Editing an antibody Fv against salmon kininogen

The target is the cystatin kininogen-type domain of Salmo salar kininogen: CDDKDVEAAVDLALVKYNQKLPYGNQLALYQILESSKAQNDSCTQYFVEFNSRVTDCPAGGDKVWRDCDYLPTGNKVPRPCKATVHMSETDKKVLAVFCDPVEAP

The starting Fv, with each chain numbered sequentially: VH: EVQLVQSGAEVKKPGSSVKVSCKASGGSISNYVISWVRQAPGQGLEWMGGIDTILGTANYAQKFQGRVTITADESTSTAYMELSSLRSEDTAVYYCARGRKPYSPFSSWGQGTLVTVSS VL: NFMLTQPHSVSESPGKTVTISCTRSSGSFGLGGAYWYQQRPGSAPTTVIYRGDKRPSGVPDRFSGSIDSSSNSASLTISGLKTEDEADYYCQSPNSTKVSWVFGGGTKLTVL

Predicted structure:
């Protein structure tokens, strides 16, 4: 498999996280913090850490996170997220994605 | 319709500082990222930094880290950029621009402020 | 930390089509996309393309954008060139790890 961009792994993770939300508002990327990968001849597994912010897009809506604006109230602190994403030529799969609950510093 | 109105042109001596203001008229800077971009005569655009008004945090281009300070006053809908230790190569037009998030296009631009650094 | 490389100048006749390229030295345009700004002499820049291929309201449909992943480049295409299109054009891409933005060096478009 070809190497994939860390940004693609983060995108897949956020899409999956937002799809799982039962209520509330979607998260959008704020900053990629760390990344690493494990690679063999056929695929790449990405380990990514990033911060996200709450947006004005509701859970279950039609918009993707890239098209949402950050929500201006309540949830000012970016939420840390971690994900493991498997990528190969034929398969892209988010193995795990977790984001911390909102907490003021 | 929002307009970003910047403070007037300034002539400064080397070694001094300049503080340029950017006021939103007909709108607000709250909930936006306010960026500063400069353009030396005959040169291209250069991003200097920006402030996220929700978080209150500023991010700076590495070239300007340590010399630039960007702040915002939401009560007056005004952002500020201060550049210290001025040199002749800092002569440029300085623009502010407003966007909704770090990865969004700049939706509104100020008119520009010419800063001339000469002895 | 990456650079965006644009040609210094391009020229073409009215009514024709021009393409301005923007090549990113590392990383990709994928997540953040590419942004294009038009700057006429003496004026502040304005946005003509965002996220690779989208036009803000009021930008003529003869302006279009694209991204080519294989060459890691973005393109601004202006068809049906008019004399009013004569301007400097800048590409831009975000740096997601530093929460910062990078501009290309700019391209002067001359309409002869």
């Amino acid at each position: 498999c070809d190497d994939k961009d860390v940004e693609a792994a983060v995108d897949l993770a956020l899409v999956k996280y937002n799809q799982k939300l039962p209520y509330g508002n979607q998260l959008a990327l704020y900053q990629i913090l760390e990344s690493s990968k494990a690679q063999n001849d056929s695929c790449t597994q990405y380990f990514v850490e990033f911060n996200s912010r709450v947006t004005d897009c509701p859970a279950g809506g039609d918009k993707v996170w890239r098209d949402c604006d950050y929500l201006p109230t309540g949830n000012k602190v970016p939420r840390p997220c971690k994900a493991t994403v498997h990528m190969s030529e034929t398969d892209k799969k988010v193995l795990a994605v977790f984001c911390d609950p909102v907490e003021a510093p | 319709e929002v307009q970003l109105v910047q403070s007037g042109a300034e002539v400064k001596k080397p070694g001094s500082s300049v503080k340029v203001s950017c006021k939103a008229s007909g709108g607000s800077i709250s909930n936006y990222v306010i960026s500063w971009v400069r353009q030396a005569p005959g040169q291209g655009l250069e991003w200097m930094g920006g402030i996220d008004t929700i978080l209150g945090t500023a991010n700076y281009a590495q070239k300007f880290q340590g010399r630039v300070t960007i702040t915002a006053d939401e009560s007056t809908s005004t952002a500020y950029m201060e550049l210290s230790s001025l040199r002749s190569e800092d002569t440029a037009v300085y623009y502010c621009a407003r966007g909704r998030k770090p990865y969004s296009p700049f939706s509104s631009w100020g008119q520009g402020t010419l800063v001339t650094v000469s002895s | 930390n990456f650079m965006l490389t644009q040609p210094h100048s391009v020229s073409e006749s009215p009514g024709k089509t021009v393409t301005i390229s923007c090549t990113r030295s590392s990383g990709s345009f994928g997540l953040g996309g590419a942004y294009w700004y038009q700057q006429r002499p003496g004026s502040a820049p304005t946005t003509v393309i965002y996220r690779g291929d989208k036009r803000p309201s009021g930008v003529p449909d003869r302006f279009s954008g694209s991204i080519d992943s294989s060459s890691n480049s973005a393109s601004l295409t202006i068809s049906g060139l008019k004399t009013e299109d004569e301007a400097d054009y800048y590409c831009q891409s975000p740096n997601s790890t530093k929460v910062s933005w990078v501009f290309g060096g700019g391209t002067k478009l001359t309409v002869l």

All structures and binding changes here are computed predictions, not laboratory measurements.

1. Heavy N31 rests against target P72, and heavy L55 against target Y30 and P78. What does heavy N31M/L55V do? Predicted affinity falls sharply, so the starting design remains the current lead. Neither new residue can be placed reliably, which leaves the loss unexplained and the blame undivided.

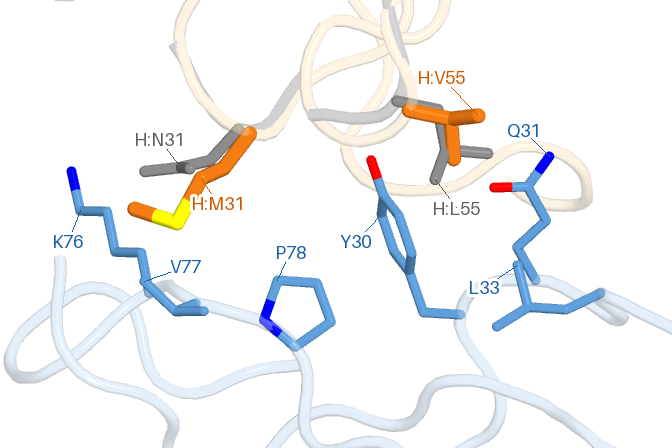
Heavy N31M/L55V near target Y30, K76 and P78, with the old binder overlaid on the new pose, old side chains gray, new ones orange and target residues blue. Dashes in these pictures mark polar contacts in a single prediction; the discussion ignores those that don't recur across predictions.

2. Light S96 hydrogen-bonds to target E7 and touches target I32, pairing with its backbone. How does light S96N fare? It probably ranks lower and is dropped. Asparagine keeps the same contacts, so they offer no clear explanation.

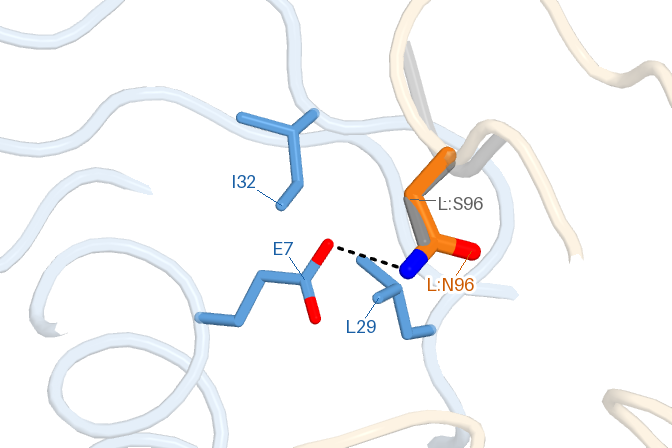
Light S96N beside target E7, L29 and I32.

3. Heavy K101 hydrogen-bonds to the target's C68 backbone and leans on its Y70, while light V99 touches target Y30 and Q31. Does heavy K101R/light V99L make a difference? Computed binding holds about level, and neither edit is kept. Arginine adds a bond to the target's R66 backbone and leucine keeps valine's partners, so these conservative edits seem to do much the same jobs.

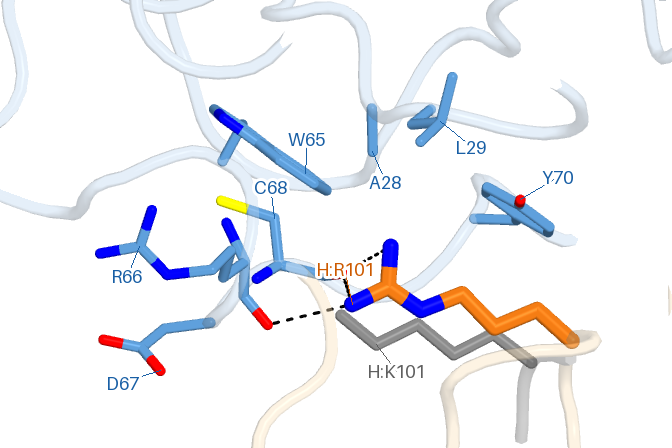
Heavy K101R with target R66, C68 and Y70.

4. Heavy L55 meets target Y30 and P78, and light L31 meets target E7, D11, L29 and W65. What if both become charged, through heavy L55D/light L31R? The predicted effect is about neutral, and the current lead stays. Aspartate forms a salt bridge with target R53, and arginine with target D11. These may merely compensate for the packing the leucines provide.

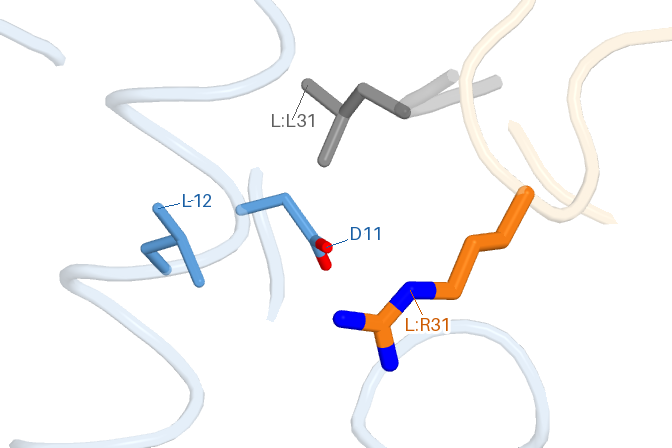
Light L31R near target D11 and L12, with the old binder overlaid on the new pose.

5. Heavy R100, in CDR-H3, only grazes target D69 and Y70. Where does heavy R100K rank? About level with the current lead, so it is set aside. Lysine makes a salt bridge with target D69, but losses elsewhere, including the bond from light S96 to target E7, may cancel the gain.

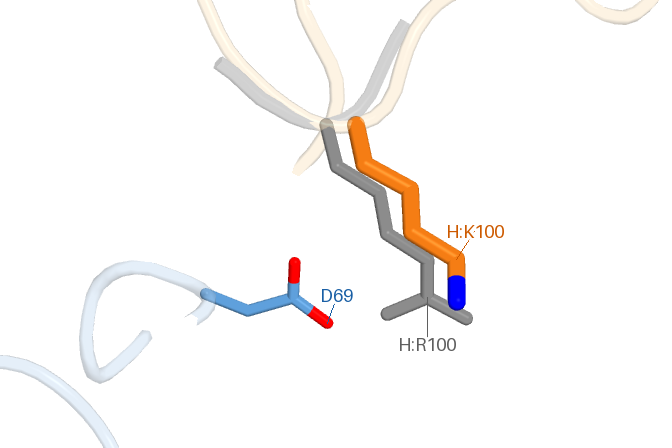
Heavy R100K beside target D69.

6. Heavy K101 still contacts target C68 and Y70, and light S96, in CDR-L3, target E7 and I32. What comes of heavy K101R/light S96Y? Predicted affinity rises greatly, and this becomes the current lead. Arginine forms a salt bridge with target D69. Tyrosine keeps the backbone pairing and spreads across target E7, L29 and I32. Covering that partly hydrophobic patch is a plausible cause, since the arginine also appears in the neutral design 3, but neither edit is tested alone.

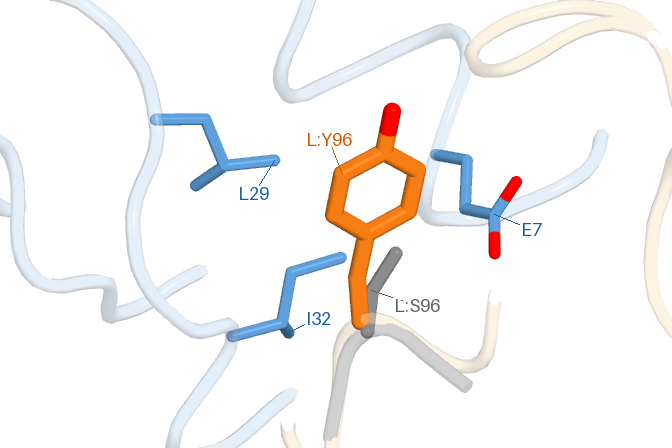
Light S96Y with target E7, L29 and I32.

7. In CDR-L1, light S28 brushes target E7, and light L31 lies against target E7, D11 and W65. How does the bulkier light S28H/L31W compare? It ranks slightly lower and is not kept. Histidine reaches target K4, while tryptophan spans target K4, E7, A8, D11 and R66 but leaves W65. Heavy R100 also loses a salt bridge with target D69, so the added contacts may displace more useful ones.

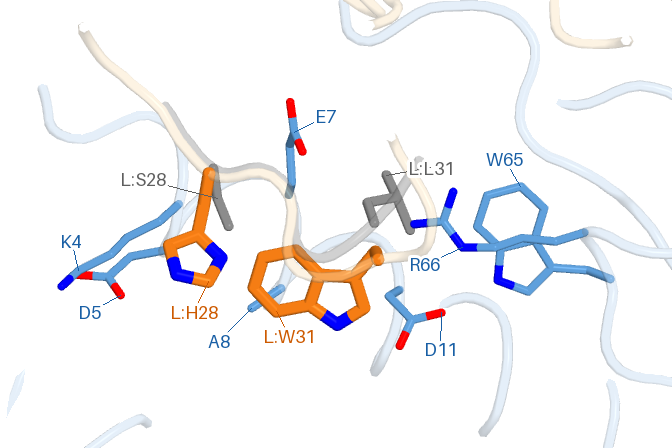
Light S28H/L31W among target K4, E7, D11, W65 and R66.

8. Light G30 has no lasting contact, while its neighbor light L31 touches target E7, D11 and W65. What follows from light G30R/L31I? Computed binding goes up, and both edits join the current lead. Isoleucine retains those three partners, and arginine forms a salt bridge with target D11, despite lying near the positive target R66. The new charge pair may drive the gain, though the edits are not separated and heavy R101 also shifts from target D69 to the Y70 backbone.

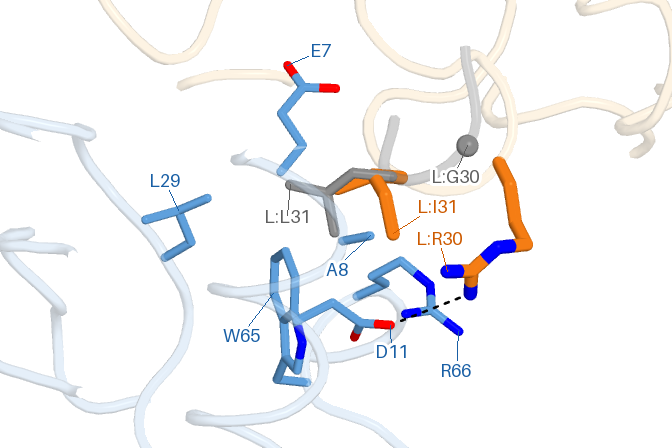
Light G30R/L31I with target E7, D11, W65 and R66.

9. Light I31 now sits against target E7, D11 and W65, and light R51, in CDR-L2, pairs with target D69. Which way does light I31H/R51Y move the prediction? The predicted effect is negative, so the current lead stands. Histidine hydrogen-bonds to target D11 but loses W65, and tyrosine trades the salt bridge for contacts with target R66 and D67. Either loss could be responsible.

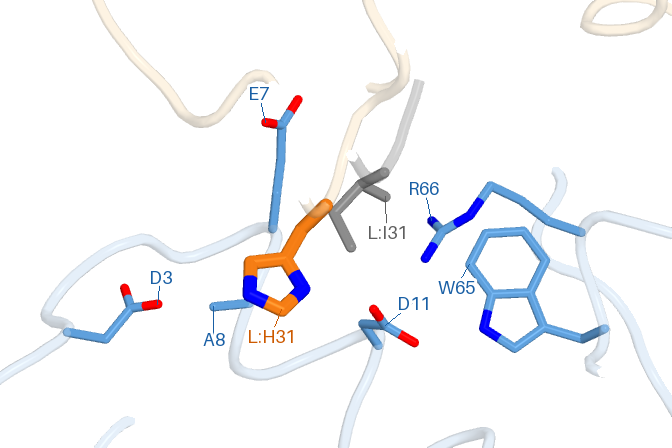
Light I31H near target E7, A8, D11, W65 and R66.

10. Heavy P102, in CDR-H3, touches target Y30 and Y70. What happens with heavy P102I? It is predicted to boost binding slightly and is carried forward. Isoleucine meets the same two tyrosines. Its branched hydrocarbon may fit their rings a little more snugly, but the contacts alone do not explain the gain.

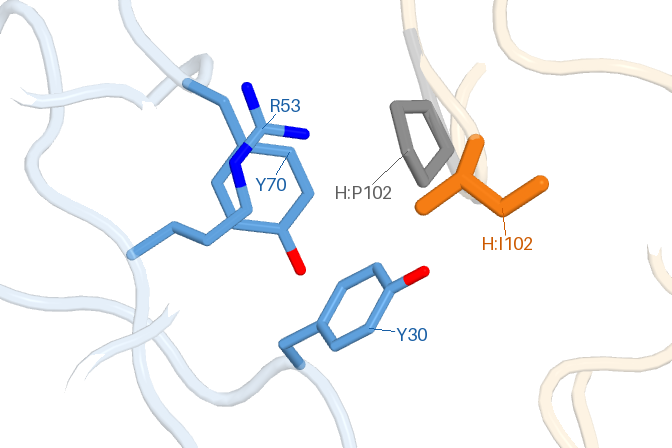
Heavy P102I beside target Y30, R53 and Y70.

11. Heavy R101 lies on target Y70 and bonds to its backbone, whereas heavy S107 has no stable partner on the target. What is the effect of heavy R101K/S107D? Predicted affinity falls, and both edits are discarded. Lysine bonds to the target's C68 backbone instead, and aspartate finds no partner either. Heavy I102 and Y103 lose tyrosine contacts, suggesting that one or both edits unsettle the loop.

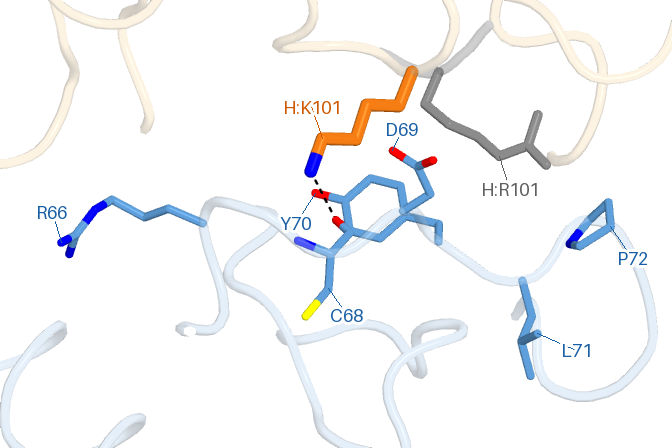
Heavy R101K with target C68, D69 and Y70.

12. Heavy R101 holds target Y70, and heavy I102 touches target Y30 and Y70. What if heavy R101K/I102P restores the starting residues? The design ranks lower, leaving the current lead in place. Lysine gains a salt bridge with target D69 but lacks the bond to the Y70 backbone, while proline meets both tyrosines. Undoing design 10 likely explains part of the drop.

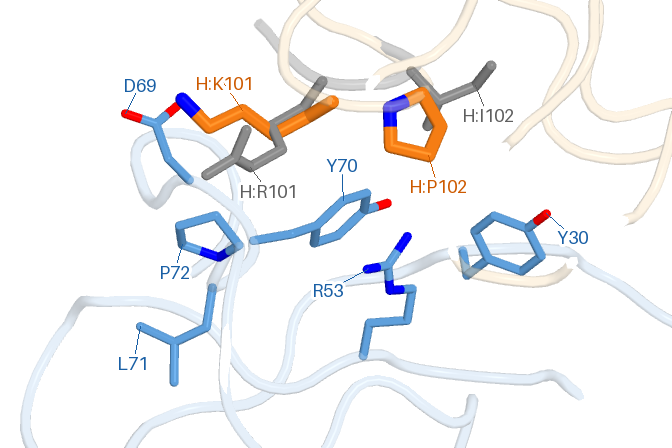
Heavy R101K/I102P near target Y30, D69 and Y70.

13. Light Y96 covers target L29, I32 and W65, while heavy R101 bonds to target Y70. How does heavy R101K/light Y96F turn out? The pair is predicted to diminish binding and is not adopted. Phenylalanine, lacking the hydroxyl, keeps target L29 and I32 but loses W65, and lysine moves its hydrogen bond to the target's C68 backbone. Either change may contribute.

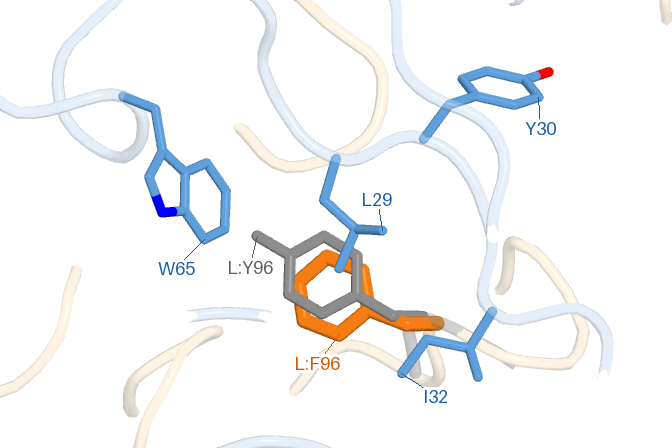
Light Y96F with target L29, I32 and W65.

14. Light R30 pairs with target D11 close to the like-charged target R66, and heavy R101 bonds to target Y70. What about heavy R101K/light R30Y? Computed binding goes down, and the current lead is unchanged. The new tyrosine touches and hydrogen-bonds to target R66, giving up the salt bridge. Lysine keeps the bond to the target's Y70 backbone this time, which points toward the lost charge pair without isolating it.

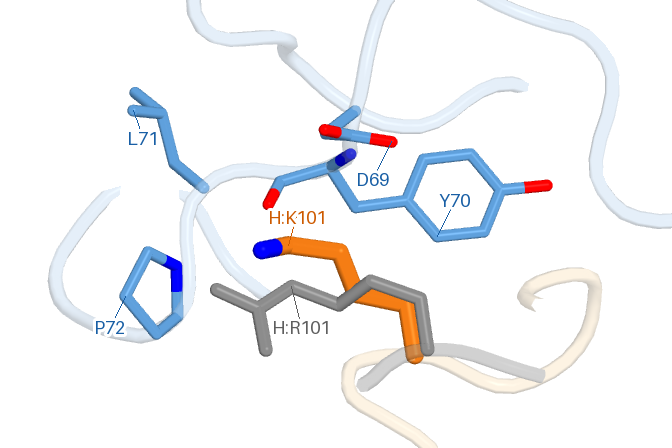
Heavy R101K beside target D69, Y70 and P72.

The best overall is design 10, which carries heavy K101R/P102I and light G30R/L31I/S96Y. Its interface is confidently predicted, and it ranks far higher than the start: VH: EVQLVQSGAEVKKPGSSVKVSCKASGGSISNYVISWVRQAPGQGLEWMGGIDTILGTANYAQKFQGRVTITADESTSTAYMELSSLRSEDTAVYYCARGRRIYSPFSSWGQGTLVTVSS VL: NFMLTQPHSVSESPGKTVTISCTRSSGSFRIGGAYWYQQRPGSAPTTVIYRGDKRPSGVPDRFSGSIDSSSNSASLTISGLKTEDEADYYCQSPNYTKVSWVFGGGTKLTVL

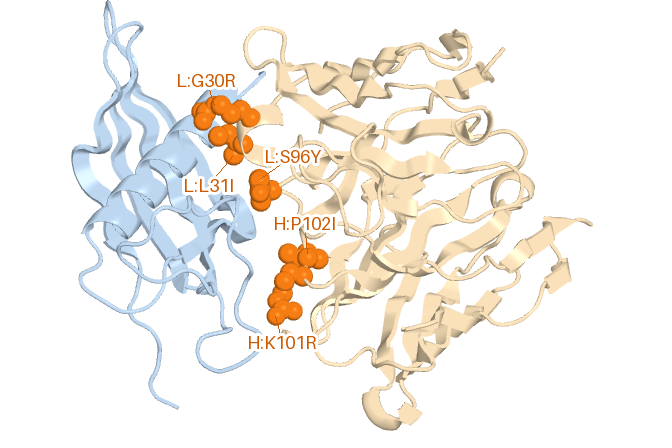
The whole final complex, with the target pale blue, the binder pale orange and side chains that differ from the start as orange spheres.

What does this target want from a binder? On the light chain, the predictions favor tyrosine at 96, covering target L29, I32 and W65 while pairing with the I32 backbone. They also favor arginine at light 30 opposite target D11, and an aliphatic residue at light 31 that reaches target W65. On the heavy chain, they favor arginine at 101 against target Y70 and, slightly, isoleucine at 102, which joins heavy Y103 on target Y30 and Y70. Only the isoleucine preference at heavy 102 comes from a single edit; the others are inferred from pairs.

Matched charges surround this core in the model: heavy R100 and light R51 meet target D69, light K54 meets target D67, light R24 meets target E7, and heavy D52 meets target R53. The predictions disfavor heavy N31M/L55V most of all. They also disfavor the combinations that put a ring at light 31, replace light R30 or R51 with tyrosine, or return heavy 101 to lysine. An extra salt bridge does not by itself raise predicted affinity, so weigh each new contact against those it displaces.